# Mutations in a minibinder against Ruminococcus isochorismatase

The target is isochorismatase from Ruminococcus.

Target sequence: MRFLLIIDMQEDYTGENRNRKRFPYDIEPLIDNVNNRIDSYSREHIVYIKNQFFWESPKREKSLSKGMNVVSDQIFTKRNNNSFKNIEFASFLREKNVTELEIIGIDGNYCVKATAIAASKAGYEVFLNENCIGIADTKKFRKSKMKMKRIGVRFL

Starting binder sequence: GASAFEAFGSIFPREQLRFSADEARFQWRAYNREHGTRLSFREYARREFKDAAPFTPDQLADMMLRLL

Co-folded model of the target and the binder:
């Protein structure tokens, strides 16, 4: 069964007041593309990952991106670039007998890459939809993409 | 000092630490602008980083200032 995994699509990184040097994405097209992918999955097969930096209080709620369709309550918070460091998330995927992951969100060189590599090493078949991935450094991403392809990550 | 920085490196990749520190400094500047305050980064850290075990706000601020 293939699940859609949506990484770090949160107001801190996509909102009007974001650090545009670090998050220079073209937000409206990115969210439109993400919403189109959400629409092609059953809600039970959609997972949202929120990021909290290690210095941020775990009590502070992070808002998912304004304008993104939030259609499931399958939401996990990670404090590492690699989503699989959240044991509850990793256990959830095993409990649901997940075999395939489509991974979208931000950033293609960081949390998306780290999670995609970890998922492939854990035995999942991994698919990236580049139109649904925010990439701040497109030059660096050419190298990241080649590394992920060598590991067996597939690009749609 | 250096031991705090090394401890962070054993828990988090250096690239993640730099990205995180840049975001913390951005939020600090935004806080001062929004509230009309002139907190130093250490003063800001003491307010906002208090739940960030296992490190103190001062240790976190020191680490982040070195990544400049």
């Amino acid at each position: 069964m293939r699940f859609l995994l949506i990484i770090d699509m949160q107001e801190d990184y996509t909102g009007e007041n974001r650090n545009r040097k670090r998050f220079p994405y073209d937000i409206e097209p990115l969210i439109d593309n993400v919403n189109n992918r959400i629409d092609s999955y059953s809600r039970e097969h959609i997972v949202y990952i929120k990021n909290q930096f290690f210095w941020e209080s775990p009590k502070r709620e992070k808002s998912l991106s304004k304008g993104m369709n939030v259609v499931s309550d399958q939401i996990f918070t990670k404090r590492n670039n690699n989503s699989f460091k959240n044991i509850e998330f990793a256990s959830f995927l095993r409990e649901k007998n997940v075999t395939e992951l489509e991974i979208i969100g931000i950033d293609g060189n960081y949390c998306v890459k780290a999670t995609a590599i970890a998922a492939s090493k854990a035995g999942y078949e991994v698919f990236l939809n580049e139109n649904c991935i925010g990439i701040a450094d497109t030059k660096k991403f050419r190298k990241s993409k080649m590394k992920m392809k060598r590991i067996g990550v597939r690009f749609l | 000092g250096a031991s705090a920085f090394e401890a962070f490196g054993s828990i988090f990749p250096r690239e993640q630490l730099r990205f995180s520190a840049d975001e913390a400094r951005f939020q600090w500047r935004a806080y001062n602008r929004e509230h009309g305050t002139r907190l130093s980064f250490r003063e800001y850290a003491r307010r906002e980083f208090k739940d960030a075990a296992p490190f103190t706000p001062d240790q976190l601020a020191d680490m982040m200032l070195r990544l400049l």

All structures and binding effects described here are predicted by computation, and none has been measured experimentally.

## 1. Positions 23 and 26

Lysine in place of both Glu23 and Phe26 of the binder is predicted to impair binding severely, so the starting design remains the incumbent. Glu23 originally rests against target Phe53 and Trp55, and Phe26 against target Arg18 and Asn19. The mutant cannot be placed reliably, but added positive charge may be unfavorable near the target's arginines.

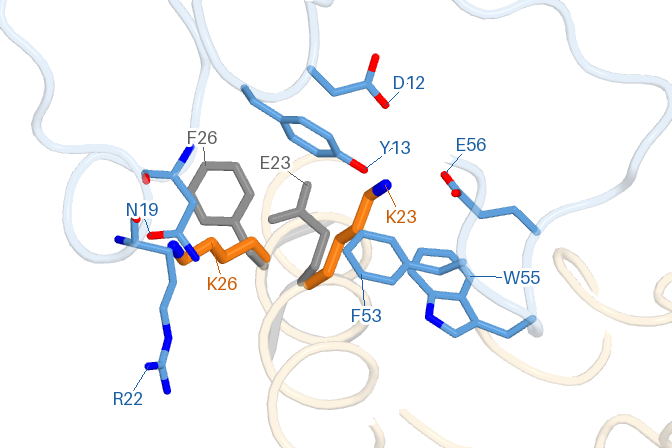
Lysines in place of Glu23 and Phe26, overlaid on the earlier pose near target Asn19, Arg22, Phe53 and Trp55, with old side chains gray, new ones orange and target residues blue. Each close-up shows one of several predicted models, with close polar atoms joined by dashes; only those that persist from model to model count as bonds in the text.

## 2. Positions 26 and 52

With leucine in place of Phe26 and glutamate in place of Ala52, predicted binding is reduced. The mutant's position on the target is uncertain. Losing the ring beside target Arg18 and Asn19 could be responsible, as could introducing a charge where Ala52 meets target Trp55.

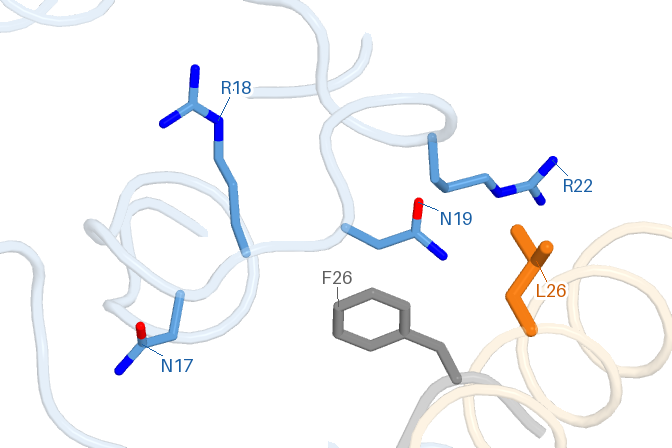
Leucine in place of Phe26, with target Arg18, Asn19 and Arg22.

## 3. Positions 15 and 26

Aspartate in place of Glu15, combined with isoleucine in place of Phe26, is predicted to impair binding. Glu15 forms a hydrogen bond with target Tyr110 and a salt bridge with target Lys140. No dependable structure emerges, but the shorter acid may not reach these partners, and isoleucine lacks the flat face of Phe26.

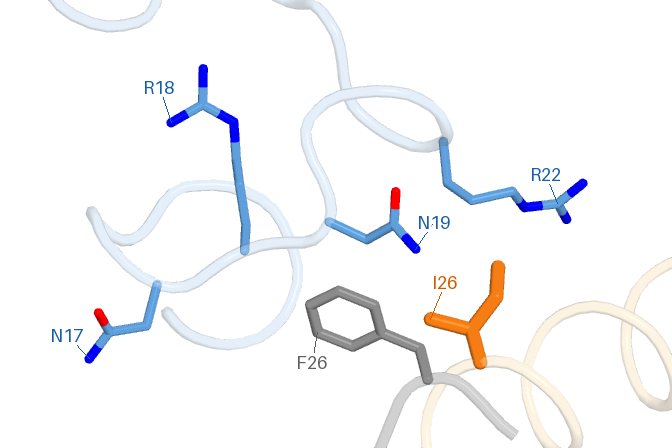
Isoleucine in place of Phe26, with target Arg18, Asn19 and Arg22.

## 4. Positions 11 and 19

With glutamine in place of Ile11 and lysine in place of Phe19, predicted binding is essentially unchanged, and the incumbent stays. Either residue at position 11 only grazes target Asn80. Phe19 lies against target Arg22, Phe23 and Phe53, whereas Lys19 merely brushes target Tyr110. Binder Gln16 gains a hydrogen bond to target Asn81, but other contacts with target Phe54 and Ser57 disappear. The contacts do not readily explain this tolerance.

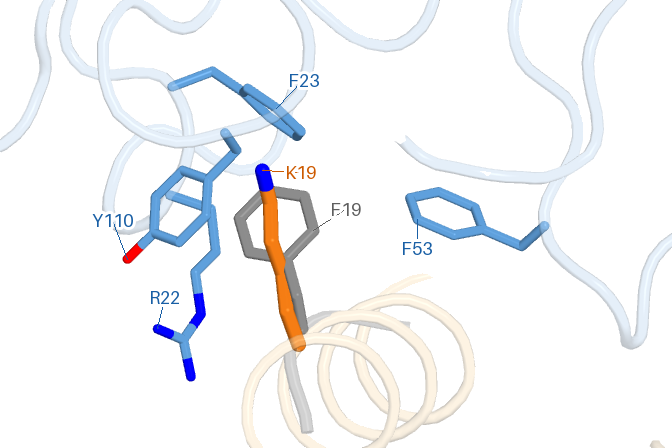
Lysine in place of Phe19, with target Arg22, Phe23, Phe53 and Tyr110.

## 5. Position 64

Leucine in place of Met64 is predicted to improve binding, and this mutant becomes the incumbent. Both side chains reach from the binder's fourth helix to target Phe54 and Trp55, but the less flexible leucine may fit this aromatic pair at a lower entropic cost. The hydrogen bond to target Ser57 also passes from binder Asp51 to the backbone of binder Lys50.

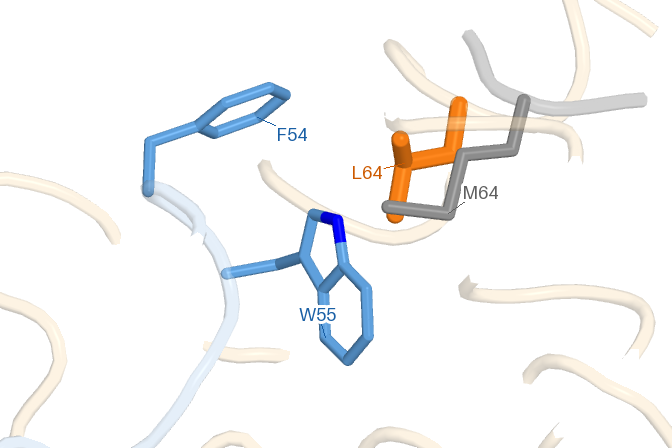
Leucine in place of Met64, with target Phe54 and Trp55.

## 6. Position 16

Aspartate in place of Gln16 leaves predicted binding about the same and is not retained. It keeps a hydrogen bond to target Asn81 while giving up glutamine's packing there, which suggests that this packing contributes little.

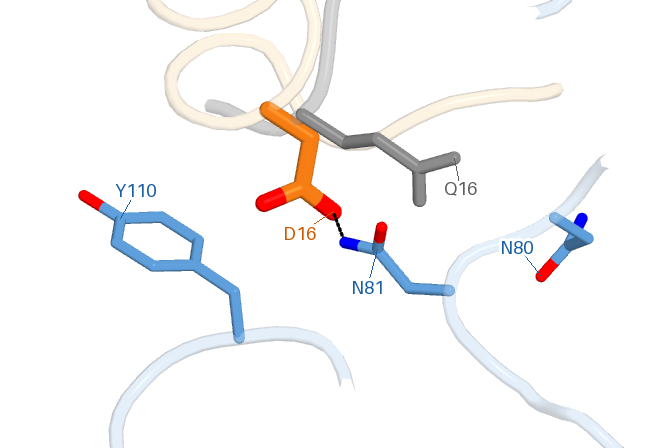
Aspartate in place of Gln16, with target Asn80, Asn81 and Tyr110.

## 7. Positions 27 and 51

Glutamate in place of Gln27 and tryptophan in place of Asp51 are together predicted to impair binding greatly. In the incumbent, Gln27 touches target Trp55 and Asp51 forms a salt bridge with target Lys59. The mutant has no trustworthy bound structure. Tryptophan cannot keep that bridge, however, and Glu27 may be repelled by target Asp12 and Glu56.

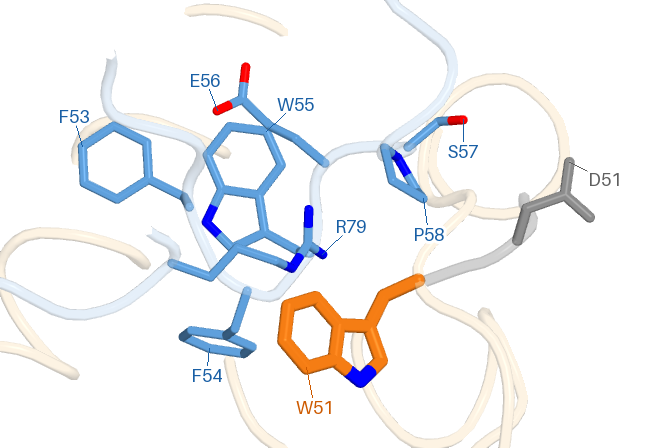
Tryptophan in place of Asp51, overlaid on the earlier pose near target Trp55, Ser57 and Pro58.

## 8. Positions 19 and 26

With alanine in place of Phe19 and lysine in place of Phe26, predicted binding is sharply reduced. The second helix loses rings that cover target Arg22, Phe23 and Phe53, and target Arg18 and Asn19, respectively. The new contacts are uncertain, but the tolerated replacement of Phe19 in mutant 4 makes position 26 the likelier cause.

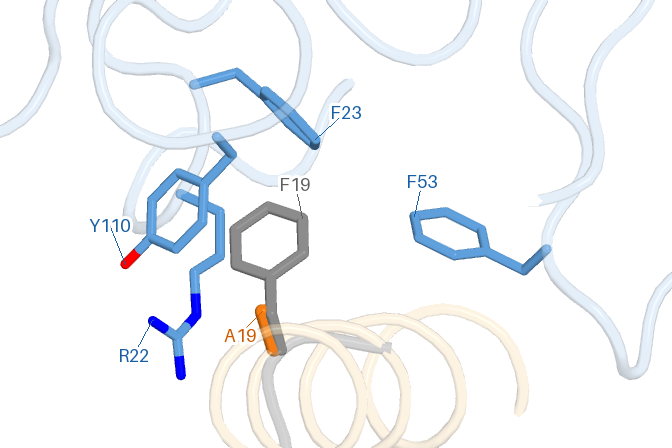
Alanine in place of Phe19, overlaid on the earlier pose near target Arg22, Phe23 and Phe53.

## 9. Positions 12 and 24

Tyrosine in place of Phe12, together with tryptophan in place of Ala24, is predicted to impair binding severely. Phe12 contacts target Phe54 and Asn80, while Ala24 sits against target Trp55. With no reliable model of the mutant complex, crowding by the large indole and burial of the new hydroxyl both remain possible causes.

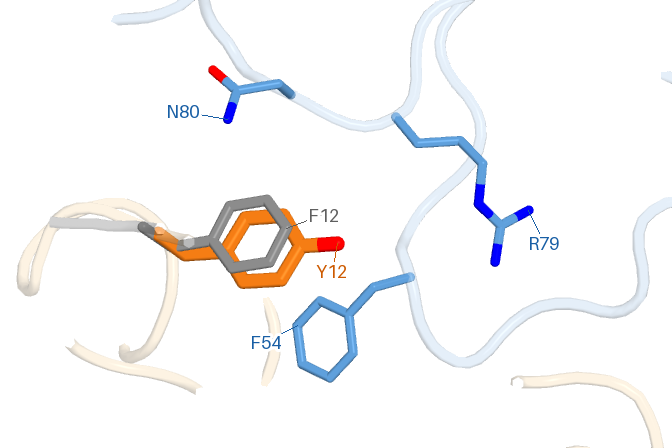
Tyrosine in place of Phe12, with target Phe54, Arg79 and Asn80.

## 10. Positions 19 and 24

With aspartate in place of Phe19 and phenylalanine in place of Ala24, predicted binding is greatly reduced. Asp19 only skims target Arg22, Phe53 and Tyr110, giving up the ring's packing. Phe24 still meets target Trp55, but hydrogen bonds from binder Ser20, Asp22 and Lys50 to target Trp55, Asn19 and Ser57, respectively, are lost. Extra bulk at position 24 may displace these groups, though the effects of the mutations cannot be separated.

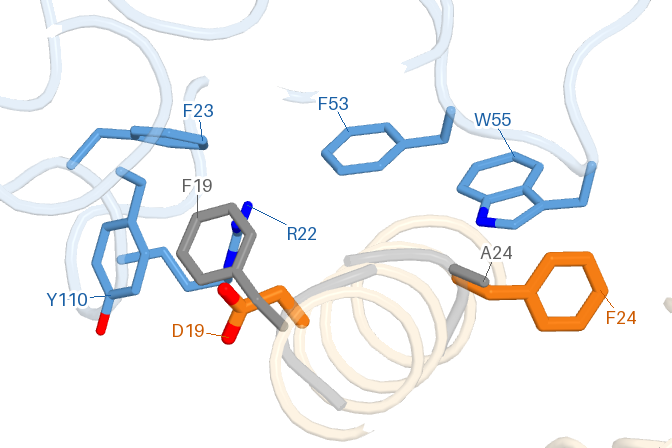
Aspartate in place of Phe19 and phenylalanine in place of Ala24, with target Arg22, Phe53, Trp55 and Tyr110.

## 11. Positions 15 and 51

Valine in place of Glu15 and leucine in place of Asp51 are jointly predicted to impair binding strongly. The original acids pair with target Lys140 and Lys59, respectively. How the mutant sits is unresolved, but neither hydrophobic replacement can form a salt bridge, which plausibly contributes.

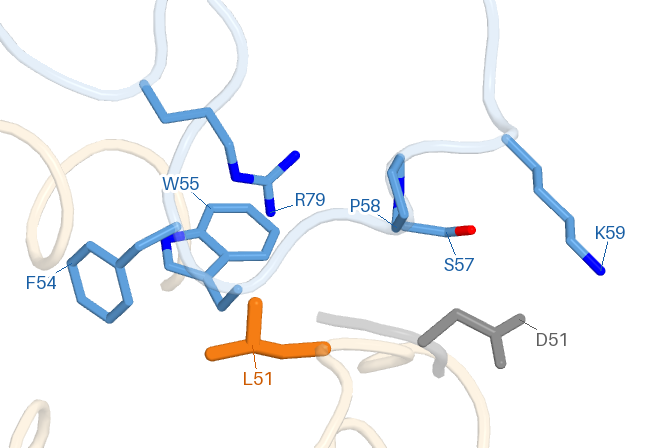
Leucine in place of Asp51, with target Ser57, Pro58 and Lys59.

## 12. Positions 19 and 27

With tyrosine in place of Phe19 and arginine in place of Gln27, predicted binding is improved, and both mutations enter the incumbent. Tyr19 preserves the packing against target Arg22, Phe23 and Phe53 and extends it to target Tyr110. Arg27 stays on target Trp55 and adds salt bridges to target Asp12 and Glu56. Together these gains appear to outweigh the nearby positive charge of target Lys62 and the loss of hydrogen bonds from binder Ser20 and Asp22.

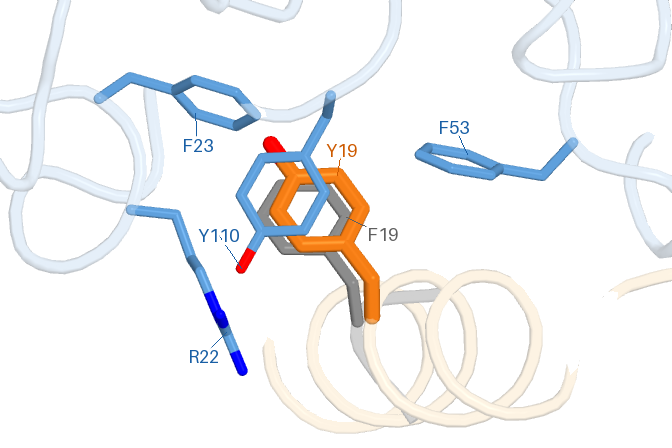
Tyrosine in place of Phe19, with target Arg22, Phe23, Phe53 and Tyr110.

## 13. Position 26

Valine in place of Phe26 is predicted to impair binding severely. Valine touches target Asn19 and Arg22 but no longer reaches target Arg18. Other contacts rearrange: binder Glu23 gains a salt bridge to target Arg22, while binder Tyr19 and Leu64 leave target Phe23 and Phe54, respectively. This single mutation suggests that the ring helps seat the wider interface.

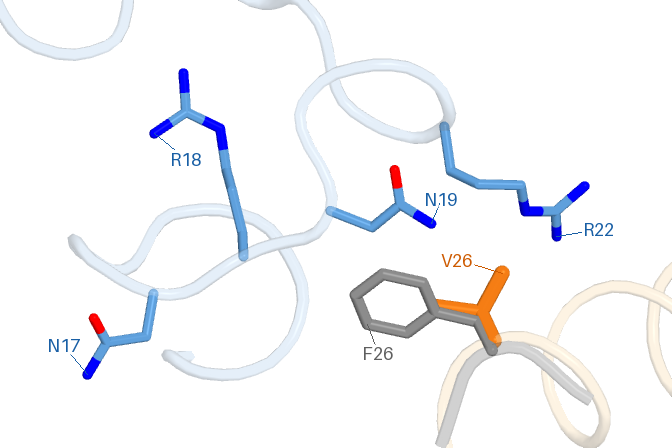
Valine in place of Phe26, with target Arg18, Asn19 and Arg22.

## 14. Positions 8 and 18

Leucine in place of Phe8, paired with aspartate in place of Arg18, is predicted to improve binding, and both binder mutations are carried forward. Leu8, in the first helix, contacts target Phe54 as the ring does. Binder Arg18 has no persistent partner, and Asp18 makes only glancing contact with target Arg22. The charge reversal may suit this basic patch, or leucine may fit better, but the contacts do not settle which.

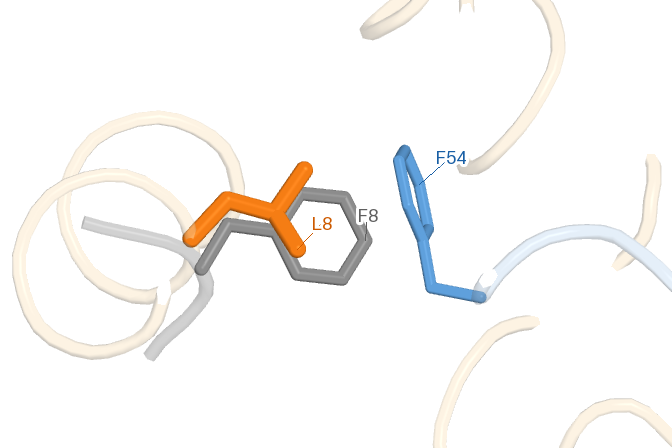
Leucine in place of Phe8, with target Phe54.

## 15. Positions 22 and 64

With glutamate in place of Asp22 and tyrosine in place of Leu64, predicted binding is sharply reduced. Glu22 remains against target Arg22 but loses the salt bridge. Tyr64 keeps the contacts with target Phe54 and Trp55 and adds a hydrogen bond to the latter, while target Ser57 switches from the binder's Lys50 backbone to its Asp51. The lost bridge or tyrosine's bulk may cost more than the new bonds supply.

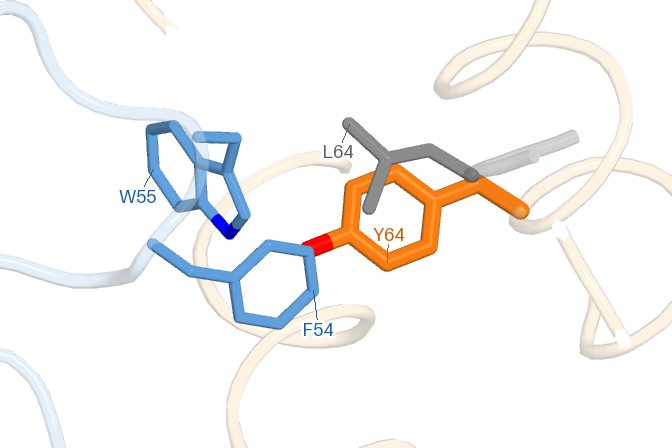
Tyrosine in place of Leu64, with target Phe54 and Trp55.

## 16. Positions 12 and 15

Glutamine in place of Phe12 and phenylalanine in place of Glu15 are together predicted to impair binding. Gln12 trades packing against target Phe54 and Asn80 for a hydrogen bond to the backbone of target Arg79. Phe15 still touches target Tyr110 but forfeits the salt bridge to target Lys140. Either loss could account for the result.

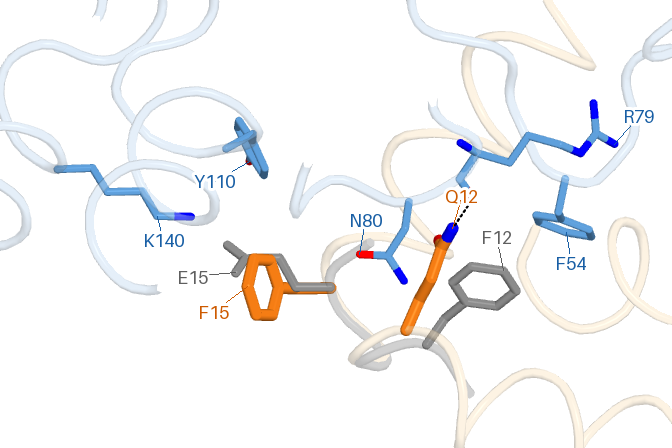
Glutamine in place of Phe12 and phenylalanine in place of Glu15, with target Phe54, Arg79, Tyr110 and Lys140.

## 17. Position 27

With histidine in place of Arg27, predicted binding is reduced. Shorter and mostly uncharged, histidine loses the salt bridges to target Asp12 and Glu56 and scarcely reaches target Trp55. Arginine's length and charge therefore seem to contribute in their own right.

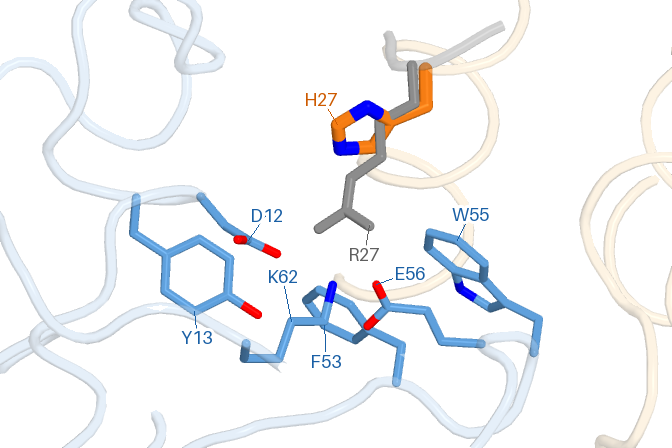
Histidine in place of Arg27, with target Asp12, Trp55, Glu56 and Lys62.

## 18. Positions 16 and 26

Glutamate in place of Gln16, combined with lysine in place of Phe26, is predicted to impair binding greatly. Glu16 maintains the contact with target Asn81, whereas Lys26 keeps target Asn19 but loses target Arg18. Because mutant 6 tolerates an acid at position 16, the exchange of a ring for a positive charge is the more probable cause.

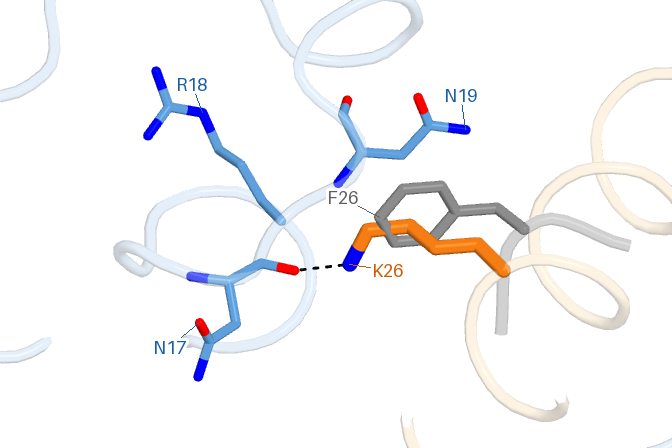
Lysine in place of Phe26, with target Asn17, Arg18 and Asn19.

## 19. Position 51

With serine in place of Asp51, predicted binding is strongly reduced. Asp51 lies against target Lys59, while serine finds no lasting partner, and the backbone hydrogen bond from binder Lys50 to target Ser57 also disappears. Aspartate may hold this binder loop against the target, although the effect is large for the contacts lost.

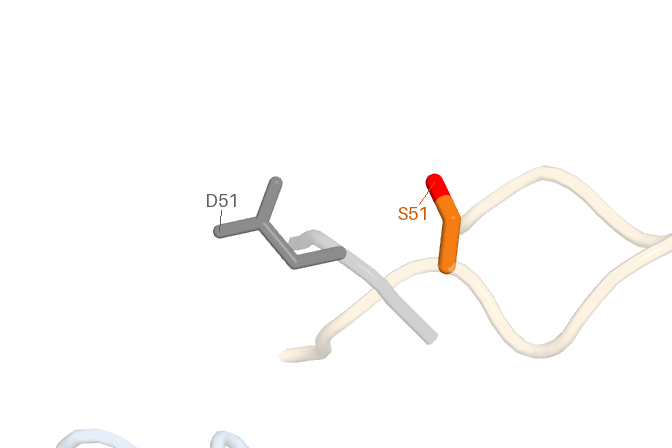
Serine in place of Asp51, with the earlier binder overlaid on the new pose and no target residue near enough to draw.

## The final design and what the predictions favor

Mutant 14 is the best design overall, with predicted binding greatly improved over the start. It carries leucine in place of Phe8, aspartate in place of Arg18, tyrosine in place of Phe19, arginine in place of Gln27 and leucine in place of Met64, and its interface is modelled with confidence.

Final binder sequence: GASAFEALGSIFPREQLDYSADEARFRWRAYNREHGTRLSFREYARREFKDAAPFTPDQLADMLLRLL

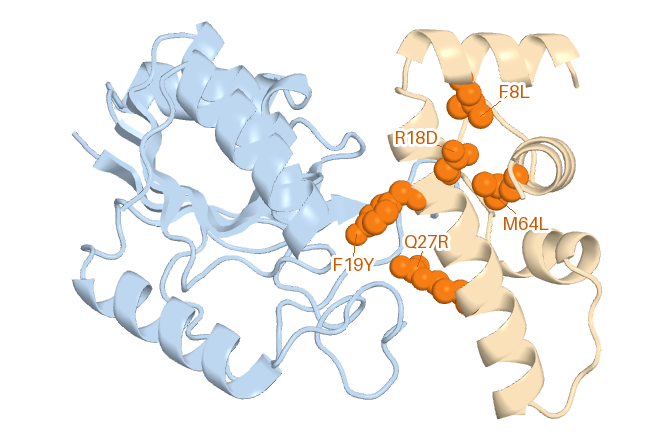
The whole final complex, with the target pale blue, the binder pale orange and side chains that differ from the start as orange spheres.

The predictions favor a largely hydrophobic surface around target Phe54 and Trp55. Binder Leu8, Phe12 and Leu17 meet the former, Ala24, Phe49 and Ala52 meet the latter, and Leu60 and Leu64 touch both. Leucine is preferred to methionine at position 64.

Along the binder's second helix, the predictions favor phenylalanine at position 26, against target Arg18 and Asn19, and arginine at position 27, reaching target Asp12 and Glu56. In the loop, they favor aspartate at position 51, beside target Lys59. Single mutations support each of these choices. Evidence for binder Tyr19, and for the salt bridges from binder Glu15 and Asp22 to target Lys140 and Arg22, comes only from paired mutations. Binder position 16 tolerates aspartate, and position 19 accepts lysine in one pairing.

The clearest changes to avoid in the binder are replacing Phe26 or Asp51 and exchanging Arg27 for histidine. With less certainty, the predictions also disfavor large rings at positions 24 and 64, more polar residues at position 12, and changes to the acids at positions 15 and 22.